# Designing a minibinder against aminoglycoside-2''-adenylyltransferase

The target, aminoglycoside-2''-adenylyltransferase, is a bacterial enzyme that inactivates aminoglycoside antibiotics.

Target sequence: MDELARRQLASIAEVLAVAGAGGIPVWLRGGWAMDFQLGTVTRPHLDVDWYCWRDDADRLADLLLARGWLPDPRMPVESQLDLFAADVEVSFAYLGRDAVGRPTVGAGSWVGTPLPAGMLDAPPGRIGPLTAPTISVAAQIEFKQMYPVWMPERPRRPKDADDLARLRAGPAQADPRRARP

The starting design is a three-helix minibinder of 71 residues: MKFTKEEAEEIIKEILEAFKKAYEKYHKESGEFSEENLEKQLKRLKKYLRLYIKKGKLSKEKIKKILKKFS

Structure prediction before any mutation:
Amino acid sequence: MDELARRQLASIAEVLAVAGAGGIPVWLRGGWAMDFQLGTVTRPHLDVDWYCWRDDADRLADLLLARGWLPDPRMPVESQLDLFAADVEVSFAYLGRDAVGRPTVGAGSWVGTPLPAGMLDAPPGRIGPLTAPTISVAAQIEFKQMYPVWMPERPRRPKDADDLARLRAGPAQADPRRARP
Amino acid sequence: MKFTKEEAEEIIKEILEAFKKAYEKYHKESGEFSEENLEKQLKRLKKYLRLYIKKGKLSKEKIKKILKKFS
Repeated sequence: MDELARRQLASIAEVLAVAGAGGIPVWLRGGWAMDFQLGTVTRPHLDVDWYCWRDDADRLADLLLARGWLPDPRMPVESQLDLFAADVEVSFAYLGRDAVGRPTVGAGSWVGTPLPAGMLDAPPGRIGPLTAPTISVAAQIEFKQMYPVWMPERPRRPKDADDLARLRAGPAQADPRRARP
Repeated sequence: MKFTKEEAEEIIKEILEAFKKAYEKYHKESGEFSEENLEKQLKRLKKYLRLYIKKGKLSKEKIKKILKKFS
């Protein structure tokens, strides 16, 4: 495991401790959500991505800045909270609720859009001693499948094909020790 | 090491200006500039920089790293 991945895992542990002590629900999304559900670090990740409720965002920011985390001035801030944990980039995309309490996109041009069914209902993922809530594998697959539909003008992301294959195979088949050349 | 009150305020001012310049650079180019959001973030950052100085948690080396990060 490389040094950046170790620092990213340390940031994940810190968020879990801080959010847990504050009663703030959070869920991993993106590449680390995949790795936690697969039980291993499958590839390098550029950053650490989460969801949090929009109504919790200011409290979460205050708790993390009180620990020495810093805001990232380079990122848009209407729909997410963007921070540095030392050299690790960490973001929290906002969730909202519809009239019956189901999760929706919490800010930005897509605000109010329903999110995949059961996205927040998955069992937590695990890497080594660390256990974290993540969005469901089904939601992760849906998001990666829909990228070419939402962004038809952009090049396909090679990592998304590999990630889809990993997510569909599941933990046992994702184990590098069982992979065939 | 402790900073005088005047030194602390000058350090905070320098860091806030670096943040503002970086925010303007990235969001003017993207078209996502929000003056309300910039002011909210500056207020929060200022509050915690004062706290870091009061608690003795802001060394000269850490200040250099913050300024580089916001450059």

The site on the target includes a helix bearing acidic D58 and D62, followed by L65, A66 and R67. Next comes a proline-rich loop, from G68 to V77, with F84, A86 and D87 nearby. Binder helix 1 lies against the loop, helix 2 spans the target's helix and loop, and helix 3 reaches toward F84.

All structures and binding effects here are computational predictions, not measurements. Each step edits the binder and compares the result with the reference, the best design so far.

## 1. Binder positions 19, 44 and 70

Combining F19->W, R44->Y and F70->L gives a much poorer predicted binder, with no reliable placement on the target. In the reference, F19 rests on target P71 and P73, F70 also touches P73, and R44 forms salt bridges with target D58 and D62. Tyrosine cannot supply that charge, but no single edit can be blamed.

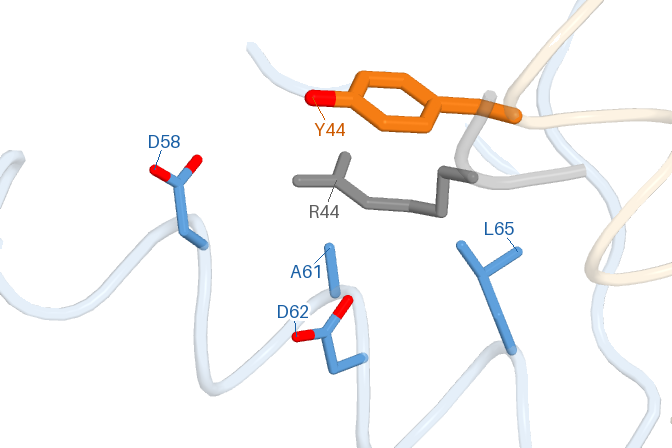
R44->Y near target D58, A61, D62 and L65, with the old side chain gray, the new one orange and target residues blue. Here and below, any dashes link polar atoms that lie close in one sampled model; a bond that most other predictions lack is treated as absent in the text.

## 2. Binder positions 19 and 23

With F19->Y and Y23->W, the design ranks far lower. Y19 keeps both proline contacts, and W23 leans on target P73 and P76 where tyrosine only grazed the loop. However, binder H27 loses its hydrogen bond to the P73 backbone, and binder E32 leaves P76. The added bulk in helix 1 may displace its neighbours.

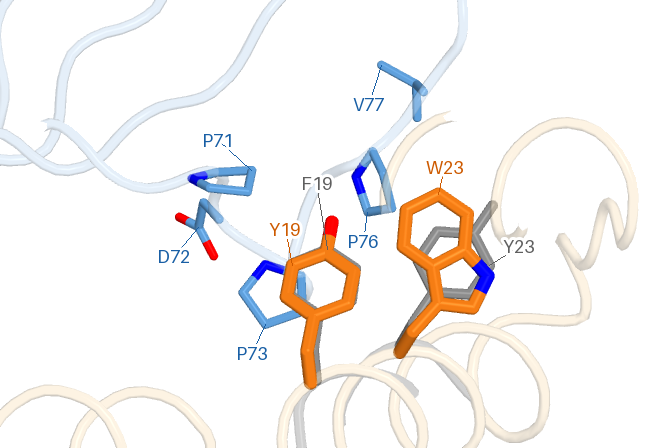
F19->Y and Y23->W beside target P71, P73, P76 and V77.

## 3. Binder positions 57, 66 and 70

The modelled interaction gets stronger with K57->I, I66->V and F70->Y, and this design becomes the reference. In helix 3, Y70 still packs against target P73 and adds a hydrogen bond to the P71 backbone, which phenylalanine's ring cannot make. V66 retains the contact with target L70, while loop position 57 has no stable contact before or after. The new bond is a plausible cause, though it is not tested alone.

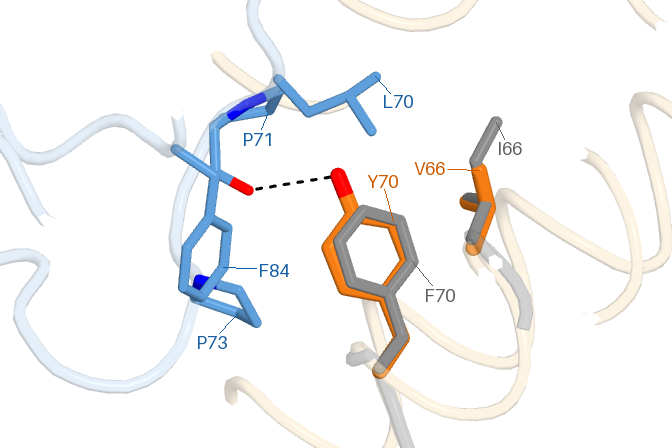
F70->Y and I66->V with target L70, P71, P73 and F84.

## 4. Binder positions 32 and 52

E32->L and Y52->Q yield a better predicted binder, so both are carried forward. In the binder's loop, E32 only brushed target V77, whereas L32 settles on P76, a suitably nonpolar partner. Q52 preserves tyrosine's hydrogen bonds to the backbone of target L65 and W69. Binder Q41, L51 and I57 also gain packing on target V77, A66 and R67, respectively, so the benefit may be spread out.

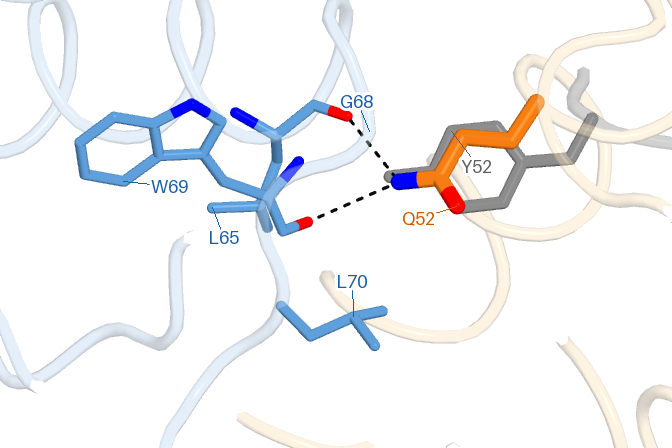
Y52->Q beside target L65, G68, W69 and L70.

## 5. Binder position 52

Q52->F ranks far lower, and the model can no longer place the binder with confidence. Both glutamine and tyrosine offer hydrogen bonds to the backbone of target L65 and W69. Phenylalanine is nearly tyrosine's size but lacks its hydroxyl, which suggests that this helix 2 position needs a polar tip.

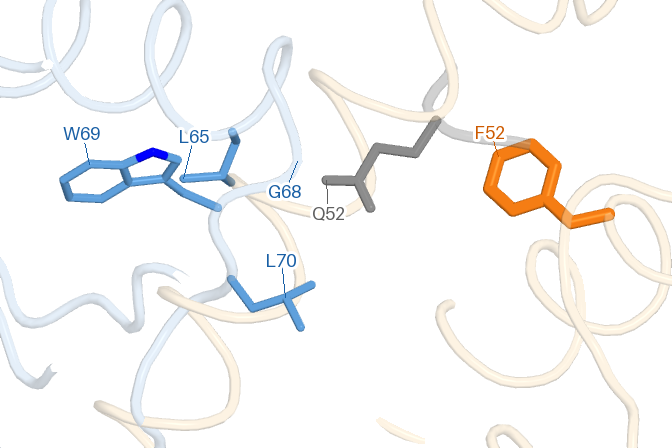
Q52->F laid onto the earlier design's pose, with target L65, G68, W69 and L70.

## 6. Binder position 41

Q41->N leaves the ranking essentially unchanged, and the reference stays. Asparagine is one methylene shorter and hardly reaches target V77, against which glutamine packs from helix 2. That contact seems to contribute little.

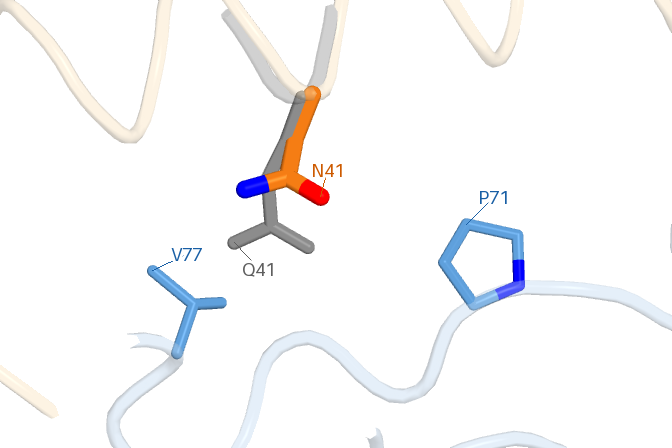
Q41->N near target P71 and V77.

## 7. Binder position 51

The modelled interaction gets weaker with L51->M. Both side chains pack against target A66 from helix 2, so the contacts do not explain the drop. Branched leucine may simply fit better than flexible methionine.

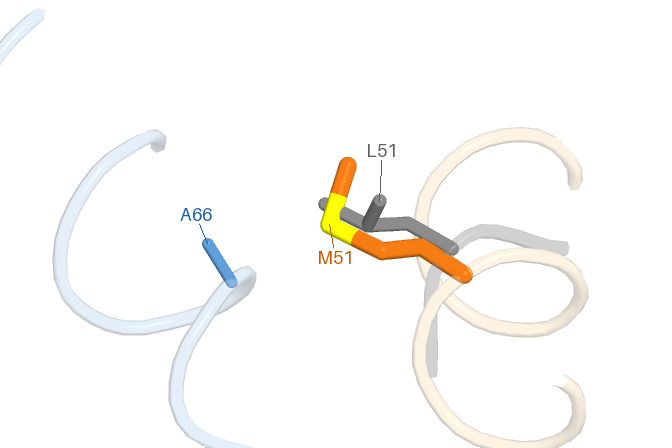
L51->M next to target A66.

## 8. Binder positions 23, 55 and 57

Y23->H, K55->R and I57->V together make a poorer predicted binder. H23 trades packing on target P73 for a hydrogen bond to its backbone, and R55 bonds to the backbone of target A66, which lysine scarcely reached. Meanwhile, the shorter V57 largely lets go of target R67, and binder K69 loses its bond to target A86. New hydrogen bonds apparently need not outweigh what is given up.

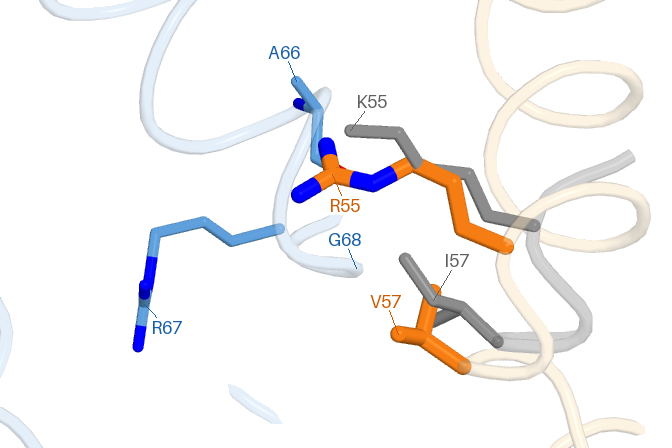
I57->V and K55->R near target A66, R67 and G68.

## 9. Binder position 19

F19->A sharply weakens the modelled interaction. Alanine still touches target P73 but cannot reach P71, and binder H27 loses its bond to the P73 backbone. Aromatic faces stack well on proline rings, so F19 probably helps seat helix 1 on this loop.

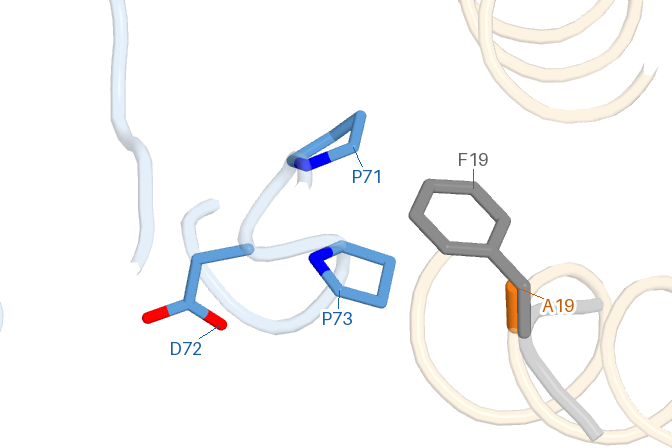
F19->A facing target P71, D72 and P73.

## 10. Binder position 48

Y48->R produces a much poorer predicted binder. Arginine keeps tyrosine's packing on target D62, L65 and A66, but loses the hydrogen bond to D62 and forms no salt bridge in its place. Binder Y23 and I57 also lose their packing. One possibility is that another long cation beside binder R44 and K47 unsettles helix 2.

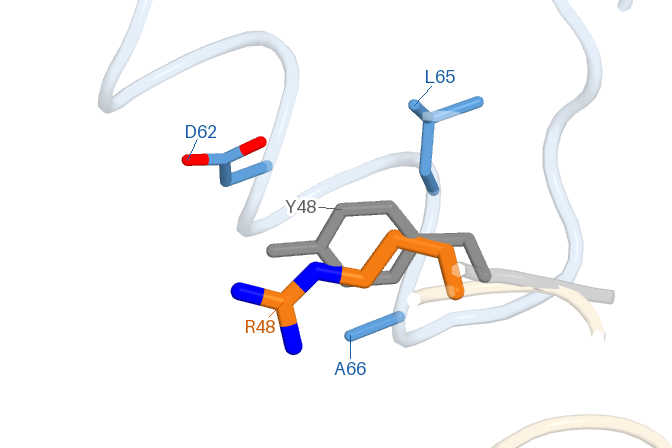
Y48->R against target D62, L65 and A66.

## 11. Binder positions 19, 27 and 70

After F19->V, H27->W and Y70->G, the design ranks far lower and has no dependable pose. The edits remove two aromatic rings from target P71 and P73, and replace the histidine that bonds to the P73 backbone and touches M75 and P76. The F19->A result makes the smaller residue at 19 a suspect, but all three could contribute.

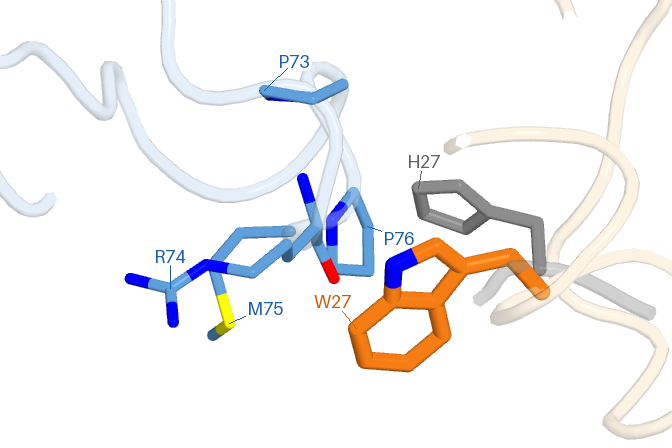
H27->W laid onto the earlier design's pose, with target P73, R74, M75 and P76.

## 12. Binder positions 22, 45 and 51

The modelled interaction gets much weaker with A22->I, L45->W and L51->Q. I22 and W45 keep the contacts with target P73 and P71, respectively, while polar Q51 nearly loses target A66. Crowding around the prolines and the loss of leucine's packing are both plausible, though the contacts show only the latter.

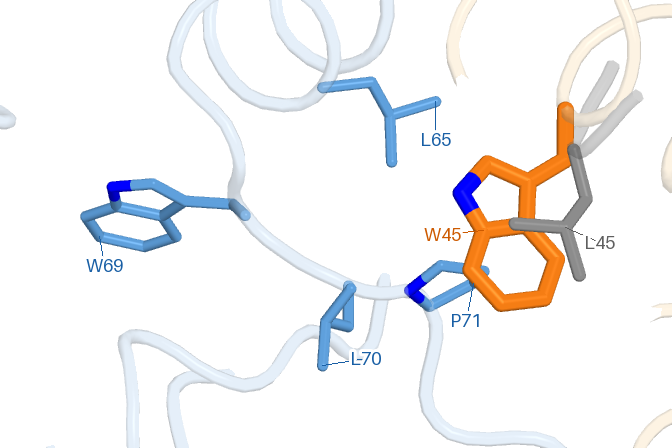
L45->W beside target L65, W69, L70 and P71.

## 13. Binder positions 41, 57 and 70

Q41->D, I57->P and Y70->E give a far poorer predicted binder, whose position on the target is uncertain. Acids replace residues that packed on nonpolar target V77 and P73, and charged glutamate cannot donate tyrosine's hydrogen bond to P71. Proline may also distort the binder loop that touched target R67. These effects cannot be separated here.

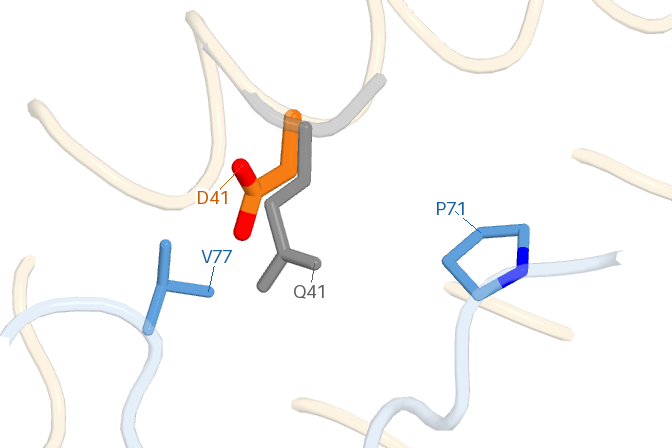
Q41->D laid onto the earlier design's pose, with target P71 and V77.

## 14. Binder positions 19, 23 and 69

With F19->W, Y23->F and K69->R, the design ranks about level with the reference, which is retained. W19 covers both target prolines and adds a bond to the P71 backbone, while F23 maintains packing on P73. R69 keeps lysine's contacts with target F84 and A86 and also touches D87. Tryptophan can thus fit at 19, at least in this company, so it need not have caused the drop in step 1.

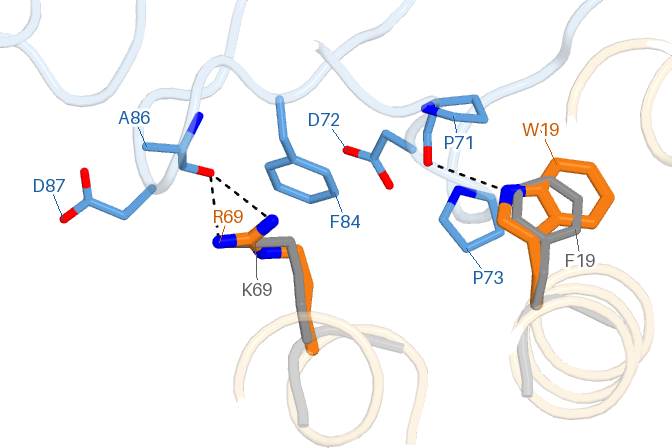
K69->R and F19->W with target P71, P73, F84, A86 and D87.

## 15. Binder positions 26, 48 and 69

Y26->K, Y48->G and K69->H bring no net change in ranking, and none is adopted. K26 still touches target R74, though it puts a positive charge beside another. H69 stays on target F84 but loses the bond to A86. G48 gives up nearly all of tyrosine's contacts, while binder K47 gains a salt bridge with target D62. Gains and losses may be cancelling.

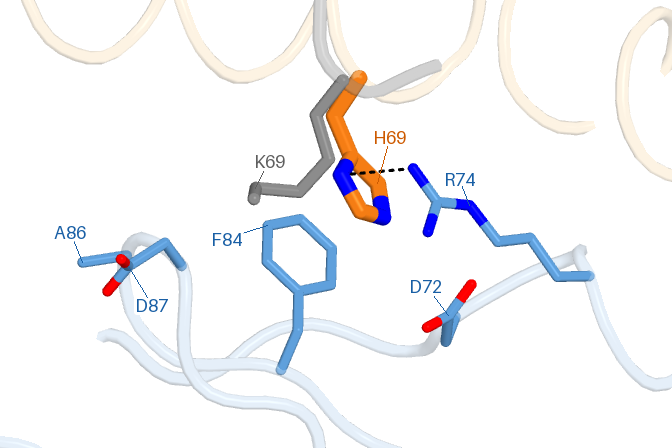
K69->H near target D72, R74, F84, A86 and D87.

## 16. Binder position 48

Y48->G alone ranks higher and becomes the reference. Glycine only skims target L65, but binder K47 takes over the salt bridge to target D62 from R44, which now packs on target A61. Removing the ring may let helix 2 settle more favorably, which fits the poor showing of bulky arginine. It also suggests that the other two edits in step 15 together offset this gain.

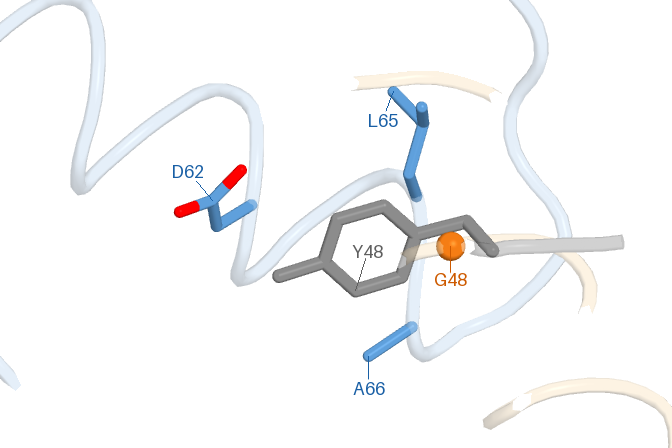
Y48->G facing target D62, L65 and A66.

## The final design

The best design carries E32->L, Y48->G, Y52->Q, K57->I, I66->V and F70->Y. It is a far better predicted binder than the start, and its interface is modelled with confidence.

Final sequence: MKFTKEEAEEIIKEILEAFKKAYEKYHKESGLFSEENLEKQLKRLKKGLRLQIKKGILSKEKIKKVLKKYS

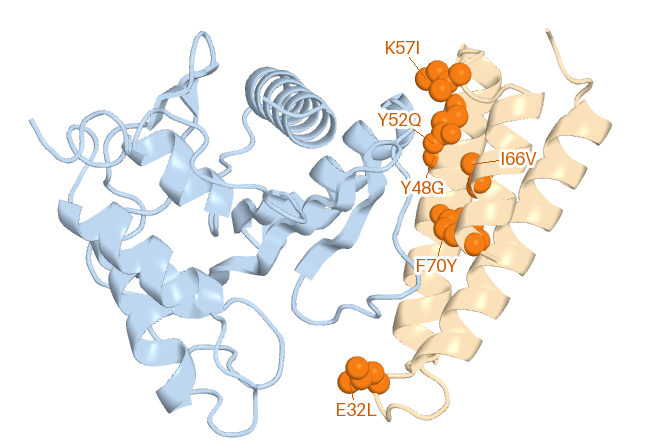
The final complex, with the target pale blue, the binder pale orange and side chains that differ from the start as orange spheres.

## What this target wants

The predictions favor covering target P71 and P73 with an aromatic ring at binder position 19, and a hydrogen-bonding side chain such as glutamine at 52 for the backbone of target L65 and W69. Along the target's helix, they favor leucine at 51 and glycine at 48, with binder K40, R44 and K47 supplying positive charge to target D58 and D62.

Tyrosine at 70, leucine at 32 and isoleucine at 57 also appear useful, although each arrives with other edits. Binder H27 and K69 add backbone hydrogen bonds in the final model, while position 41 tolerates a shorter amide.

The predictions argue against alanine at 19, phenylalanine at 52, arginine at 48 and methionine at 51. Combinations that add bulk at 22, 23 or 45, or acids at 41 and 70, also fare poorly, though the individual causes remain unresolved.